Student: What is the target, and where does the binder sit on it?

Tutor: It is a DUF7281 domain-containing protein from Pseudoalteromonas, possibly just one domain of it. A 78-residue minibinder pairs its strands with exposed strand edges of the target and leans against nearby helices and loops. Every structure and every change in binding here comes from a computational model, not from measurement.

Student: Here are the sequences.

Target: MYSKGAKALQAAWLATKKPMIYFGDFDAKGVSIAMHEHYSSILLPSFNLVEQHATAAMLPDKQLPFIAKIQKYKVSSAFQPYLQLLCQQLKSLRQQRMQNLPLVAIFLRG

Starting binder: QNSNEYLLTVREEDLEGAEEGESFEEAVERVIRMLRNTPITVEVGGEEKTLKYVDAMRGPYEDEDGPSPAVFFRLRIV

In silico complex, binder last:
């Protein structure tokens, strides 16, 4: 109801530089969004769990432009294997498939 | 005092194409369940910390292209 509250919250959060977490599908588009906007981290299962559950990306042609963008980014050592999974193996993981898996907030840049 | 809080954003546009037949409202409910029922951690200063879901606020995400539907989740280190 109070949509002005959400706008004020977003503005205050950005002004104080408090951390923001991206949480969506694990695919090249989602990572590109997280990197280009005001997110410091992305919420994902651990790498071993993501690697275990990830599947070939749906609609891989739609991901290729985003892969070109994100593969050049300097990312944290913790995120590097996730980036490799997306860019080299063309695998992804839908958020729905992360249910019941422990989650980690992973810093994108390092 | 509030330096231990994180803001998690779920926007309608971030979920497009992820699941046929799931509305944004259904996706938000799924995220709430995940945040309430699933362990969440973050590394701070070389130490693993637990994040707990505090609350959510519905409202538009504002960017250069204008507002879009979103929910903002507040998480806190415990």
């Amino acid at each position: 109801m109070y949509s002005k509250g959400a706008k004020a919250l977003q503005a205050a959060w950005l002004a104080t530089k408090k951390p923001m977490i991206y949480f969506g599908d694990f695919d090249a588009k989602g990572v590109s969004i997280a990197m280009h906007e005001h997110y410091s981290s992305i919420l994902l299962p651990s790498f071993n769990l993501v690697e275990q559950h990830a599947t070939a990306a749906m609609l891989p042609d739609k991901q290729l432009p985003f892969i070109a963008k994100i593969q050049k980014y300097k990312v944290s050592s913790a995120f590097q294997p996730y980036l490799q999974l997306l860019c080299q193996q063309l695998k992804s993981l839908r958020q729905q498939r992360m249910q019941n898996l422990p989650l980690v907030a992973i810093f994108l840049r390092g | 005092q509030n330096s231990n809080e994180y803001l998690l954003t779920v926007r309608e546009e971030d979920l497009e194409g992820a699941e046929e037949g799931e509305s944004f409202e259904e996706a938000v409910e799924r995220v709430i369940r995940m945040l309430r029922n699933t362990p969440i951690t973050v590394e701070v200063g070389g130490e693993e910390k637990t994040l707990k879901y505090v609350d959510a606020m519905r409202g538009p995400y504002e960017d250069e292209d204008g507002p879009s539907p979103a929910v903002f989740f507040r998480l806190r280190i415990v």

Each round alters the template, the best design so far. First comes T9E. Binder T9 makes a backbone hydrogen bond with target I21 and rests against Y39. Is the variant worse at binding?

Tutor: No, the two are predicted to be comparable. E9 hydrogen-bonds to target Q10 but gives up both old contacts, perhaps an even trade. The template stays.

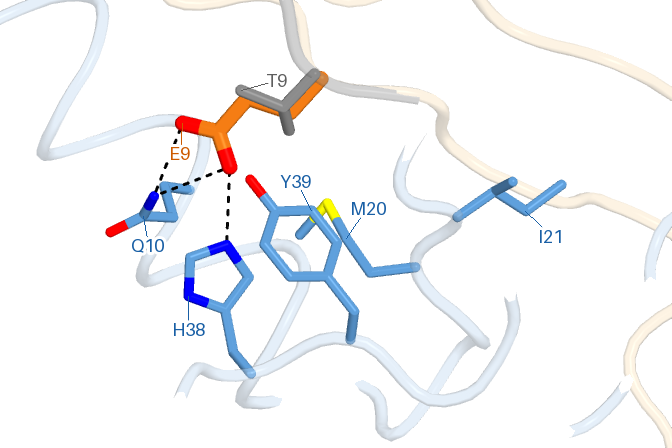
T9E near target Q10, I21 and Y39, with the old side chain gray, the new one orange and target residues blue. Here and below, any dashes link polar atoms that lie close in one sampled model; the discussion ignores those that don't recur across predictions.

Student: Next is A56H/G59L, in the binder's third strand. A56 has no lasting target contact, and G59 only grazes target A6. Characterise the effect on binding.

Tutor: Favourable: predicted binding improves, and this becomes the template. L59 lies against target G5, A6 and L9, while H56 stays out of contact. Leucine probably covers a nonpolar patch of helix that glycine cannot, though the substitutions come together and neither can be credited alone.

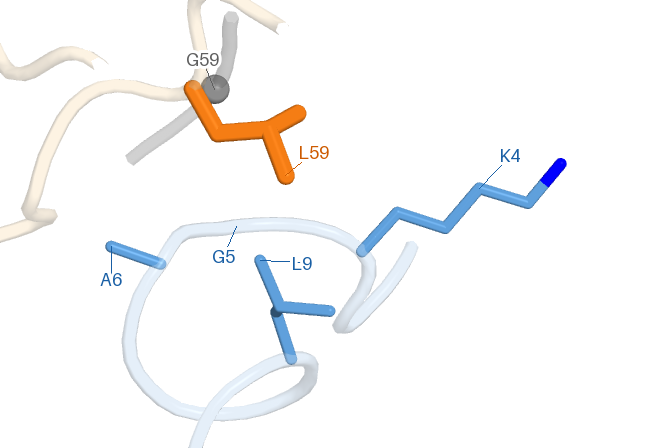
G59L beside target G5, A6 and L9.

Student: Binder E5 lies against target W13 and forms a salt bridge with K18. How would you describe the impact of E5L?

Tutor: Negligible, most likely, in the model. L5 keeps the W13 contact without the salt bridge. Nonpolar contact with the ring may make up for the lost charge pair. We keep the template.

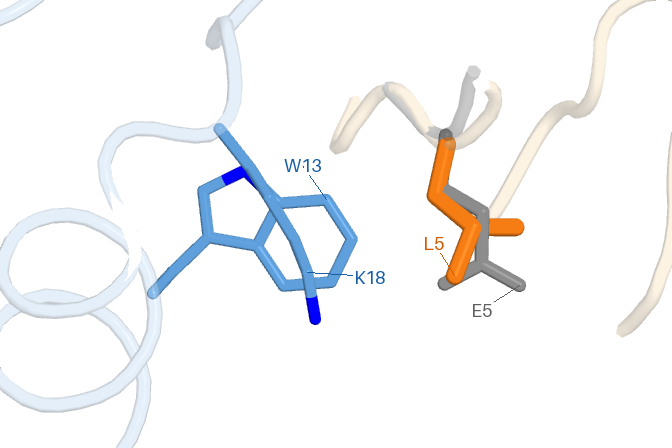
E5L beside target W13 and K18.

Student: Binder E16, in a loop, forms a salt bridge with target R94 but sits near the acidic D25 and D27. Is the E16D variant worse?

Tutor: No, its predicted binding is comparable, so it is not adopted. The shorter acid still pairs with R94 and remains near D25, which suggests a similar balance of attraction and repulsion.

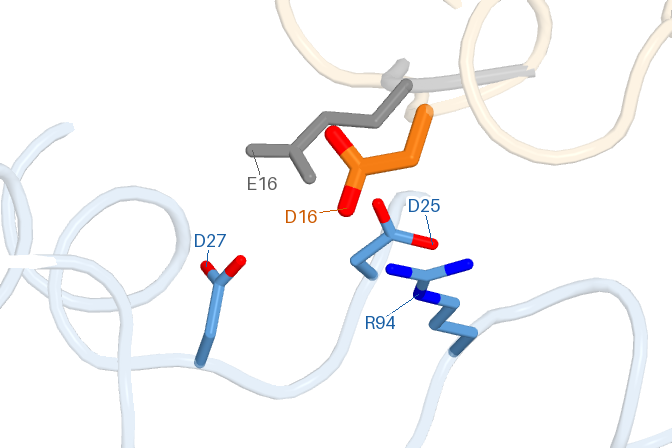
E16D among target D25, D27 and R94.

Student: Binder P39 touches target P102 and makes a backbone hydrogen bond with L103. Characterise the effect of P39L.

Tutor: Neutral: computed binding is unaltered, and so is the template. L39 loses P102 but keeps the bond to L103, so the backbone seems to matter more here than the ring.

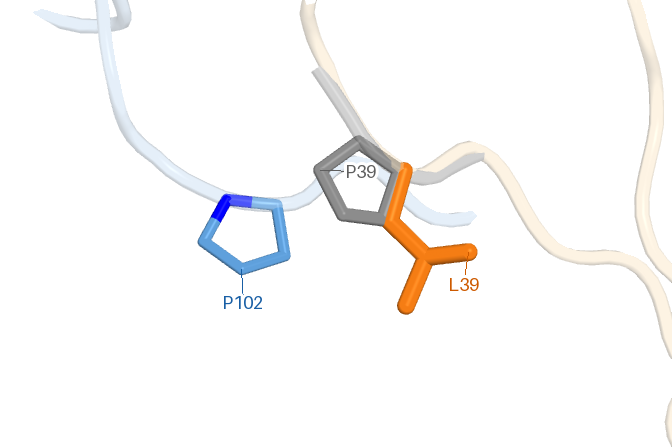
P39L next to target P102.

Student: What about E5D/Y6L? Binder E5 meets target W13 and K18, and Y6 lies over P19 and I21.

Tutor: The predicted impact is negative, and the pair is dropped. D5 hardly reaches W13 or K18, while L6 still meets P19 and I21. Nearby, binder L7 loses target L9, and binder T9 loses Y39. Aspartate may be too short to cover W13 as glutamate and leucine do, but losing the tyrosine ring could also be responsible.

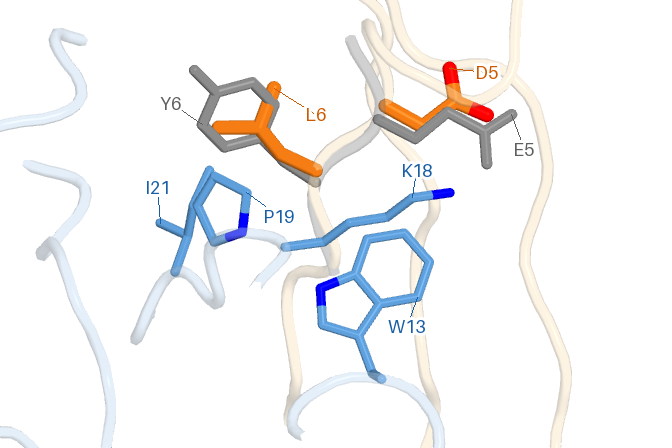
E5D/Y6L with target W13, K18, P19 and I21.

Student: Binder T41, in the second strand, makes backbone hydrogen bonds with target L103 and A105. Is T41S worse?

Tutor: No, they're comparable in the prediction. Serine keeps the same strand pairing, so threonine's methyl group apparently adds little. The template holds.

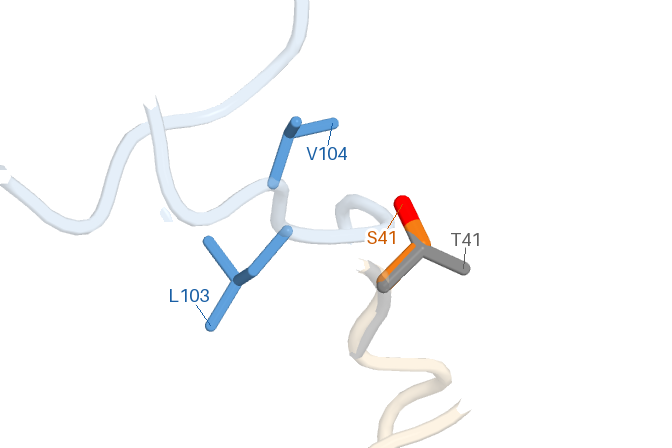
T41S alongside target L103 and V104.

Student: Binder G45 is in a loop with no consistent target contact. Characterise the effect of G45D.

Tutor: Neutral: binding is expected to stay as it is. D45 also makes no lasting contact, so its charge presumably faces solvent. It is not carried forward.

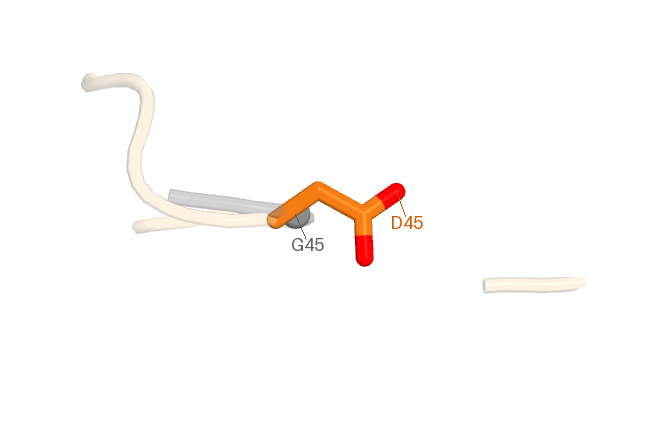
G45D, with no target residue close enough to be drawn.

Student: Now E16D/L75F. Binder E16 pairs with target R94 near D25 and D27, and L75, in the fourth strand, just brushes I21. How would you describe the impact?

Tutor: Negative, most likely, by the prediction, so the template stands. F75 has no steady hold on the target, D16 loses the salt bridge, and binder Y61 leaves target A6 and K7. Since E16D alone is neutral, suspicion falls on L75F or the combination. The bulky ring may shift how the binder sits.

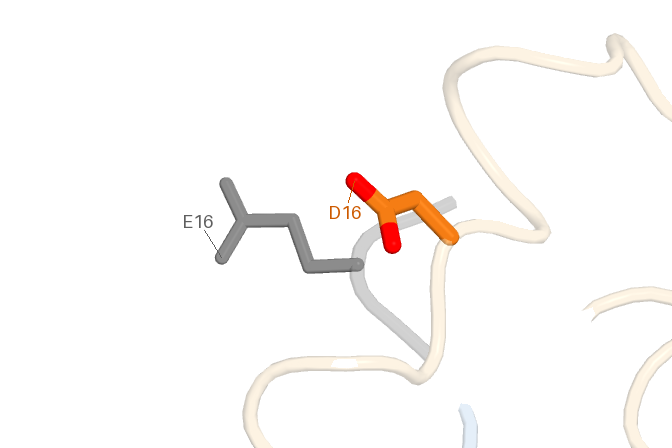
E16D, with the old binder laid onto the new pose and no target residue close enough to be drawn.

Student: Binder L15 touches target G24, and binder L59 covers G5, A6 and L9. Is L15M/L59R worse?

Tutor: No, predicted binding is comparable, and the template remains. M15 only skims target Q95, while R59 keeps G5 and A6 but loses L9. Arginine's long aliphatic stem can probably do part of leucine's job.

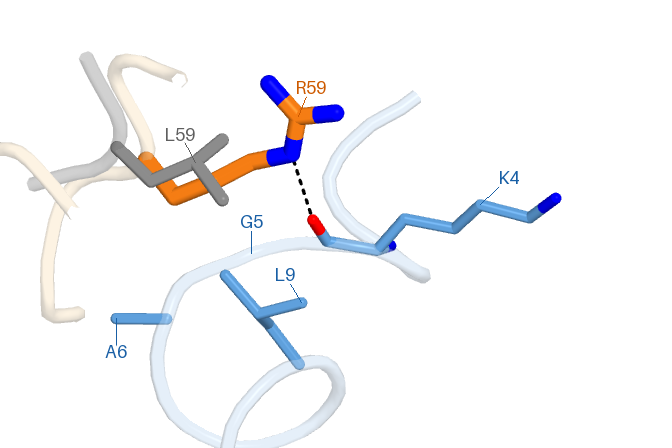
L59R beside target G5, A6 and L9.

Student: Binder V42, in the second strand, rests on target A105. Characterise the effect of V42F.

Tutor: Unfavourable: predicted binding suffers, so valine stays. F42 touches both A105 and F107, so the contacts alone don't explain the loss. Perhaps the ring is too large to sit comfortably beside the paired strands.

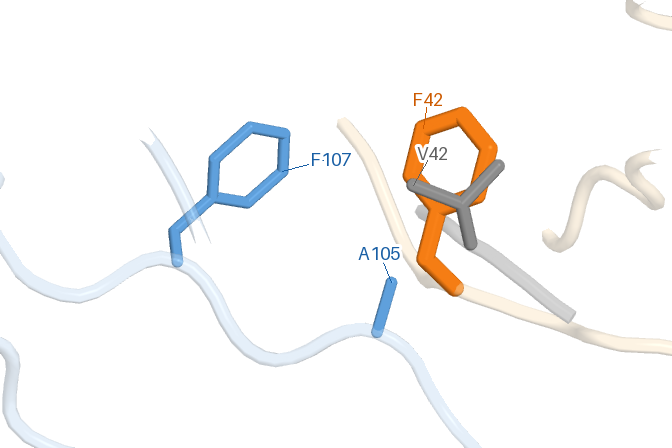
V42F with target A105 and F107.

Student: Binder D14, in a loop, has only glancing contact with target Y22, D25 and I33. How would you describe the impact of D14G?

Tutor: Positive, most likely: predicted binding improves, and this is the new template. G14 forms a backbone hydrogen bond with target D25, and binder E13 settles against I33. Glycine allows backbone angles that other residues disfavour, which may let the loop approach. Removing a negative charge near D25 could help too.

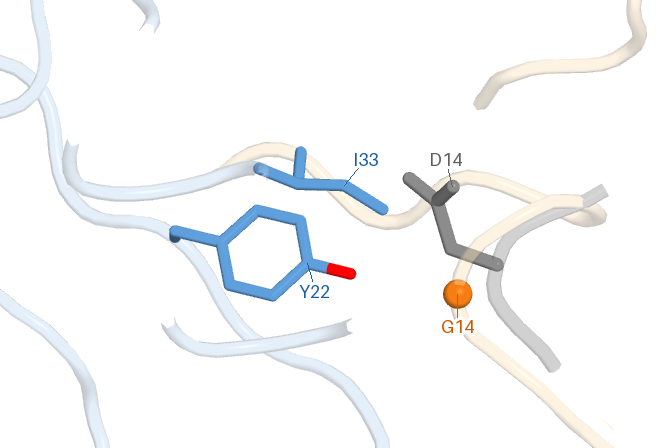
D14G near target Y22 and I33.

Student: In this template, binder E16 hydrogen-bonds to target D25 through the backbone. Is E16K worse?

Tutor: No, they're predicted to be comparable, and glutamate stays. K16 keeps that bond and lies along target R94, though close to the positive K29. A backbone bond needs no particular side chain, which may be why reversing the charge is tolerated.

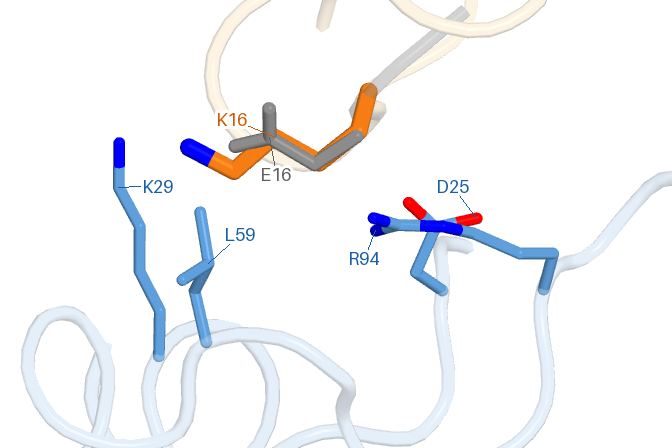
E16K among target D25, K29 and R94.

Student: Binder R30, on the helix, hydrogen-bonds to target Q95 and lies against Q95, Q96 and Q99. Binder L59 covers G5, A6 and L9. Characterise the effect of R30A/L59S.

Tutor: Strongly unfavourable: predicted binding is far worse, and the pair is discarded. A30 no longer holds the glutamines, and S59 scarcely reaches A6. Binder E19 and E20 also lose target R94. Shortening both side chains probably uncovers separate patches at once, but we cannot say how the loss divides between them.

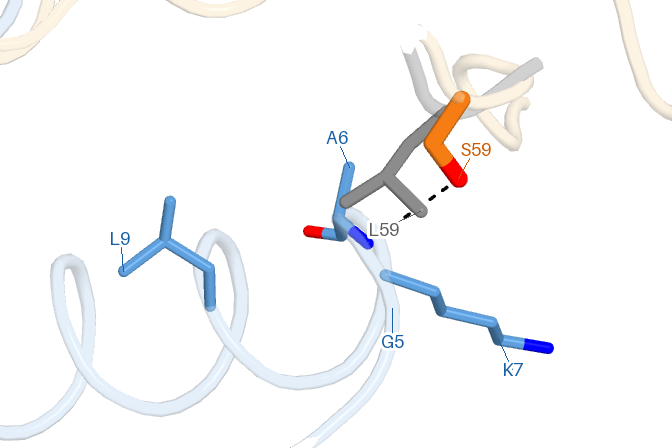
L59S beside target G5, A6 and L9.

Student: Binder E13 has a backbone hydrogen bond to target K29 and touches K29 and I33, while E64 has no regular contact. How would you describe the impact of E13L/E64D?

Tutor: Negligible, most likely, in the model, so nothing is carried forward. L13 keeps the backbone bond and the I33 contact, and D64 stays clear of the target. The acid at binder position 13 seems dispensable.

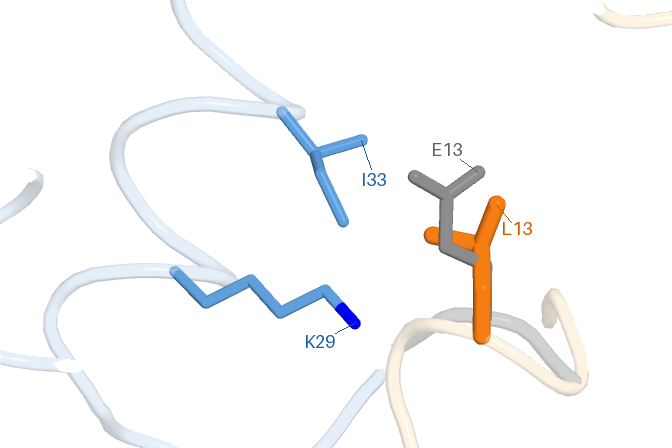
E13L with target K29 and I33.

Student: Binder L8 nestles against target I21, F23 and L43, and E13 meets K29 and I33. Is L8M/E13R worse?

Tutor: No, predicted binding is comparable, and the template is unchanged. M8 keeps I21 and F23 but loses L43, R13 retains just the backbone bond to K29, and binder T9 gains a hydrogen bond to Y39. Methionine probably preserves enough of the nonpolar contact.

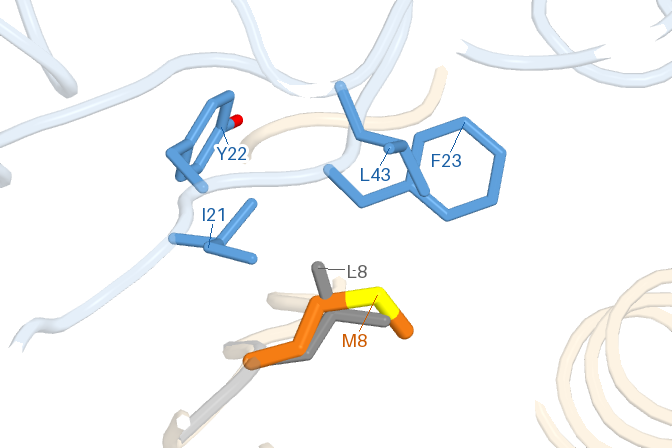
L8M beside target I21, F23 and L43.

Student: Which design is best overall?

Tutor: The one carrying D14G/A56H/G59L. Its predicted binding is far better than the starting design's, and its interface is modelled with confidence.

Final binder: QNSNEYLLTVREEGLEGAEEGESFEEAVERVIRMLRNTPITVEVGGEEKTLKYVDHMRLPYEDEDGPSPAVFFRLRIV

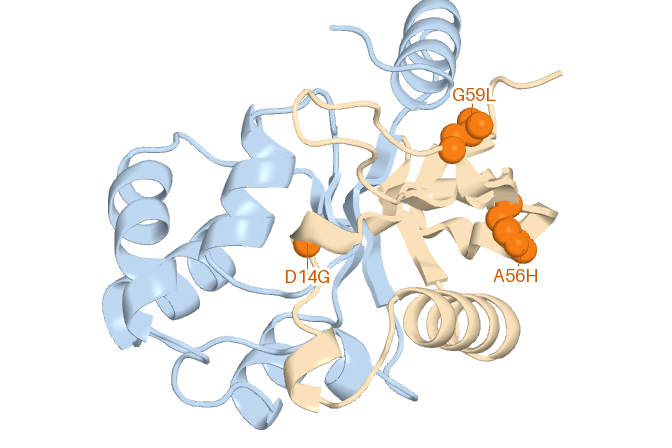
The final complex, with the target pale blue, the binder pale orange and the side chains that differ from the start as orange spheres.

Student: So what does this target want from a binder?

Tutor: The predictions favor a frame of backbone hydrogen bonds: binder L7 and T9 with target P19, I21 and F23, and binder P39 and T41 with target L103 and A105. Nonpolar side chains fill in around it, with binder Y6 over target P19 and I21, and L8, V31 and M34 around F23.

They also favor glycine at binder position 14, where the loop meets target D25. At binder position 59 they favor a long side chain, such as leucine, over target G5 and A6. R30 against the target's glutamines looks worth keeping, as does a side chain at position 5 that reaches W13.

Binder positions 13, 16, 39 and 41 tolerate the swaps tried without gaining from them, as long as their contacts with the target largely persist. The predictions argue against phenylalanine at 42 and probably at 75, against E5D/Y6L, and above all against shortening R30 and L59 together.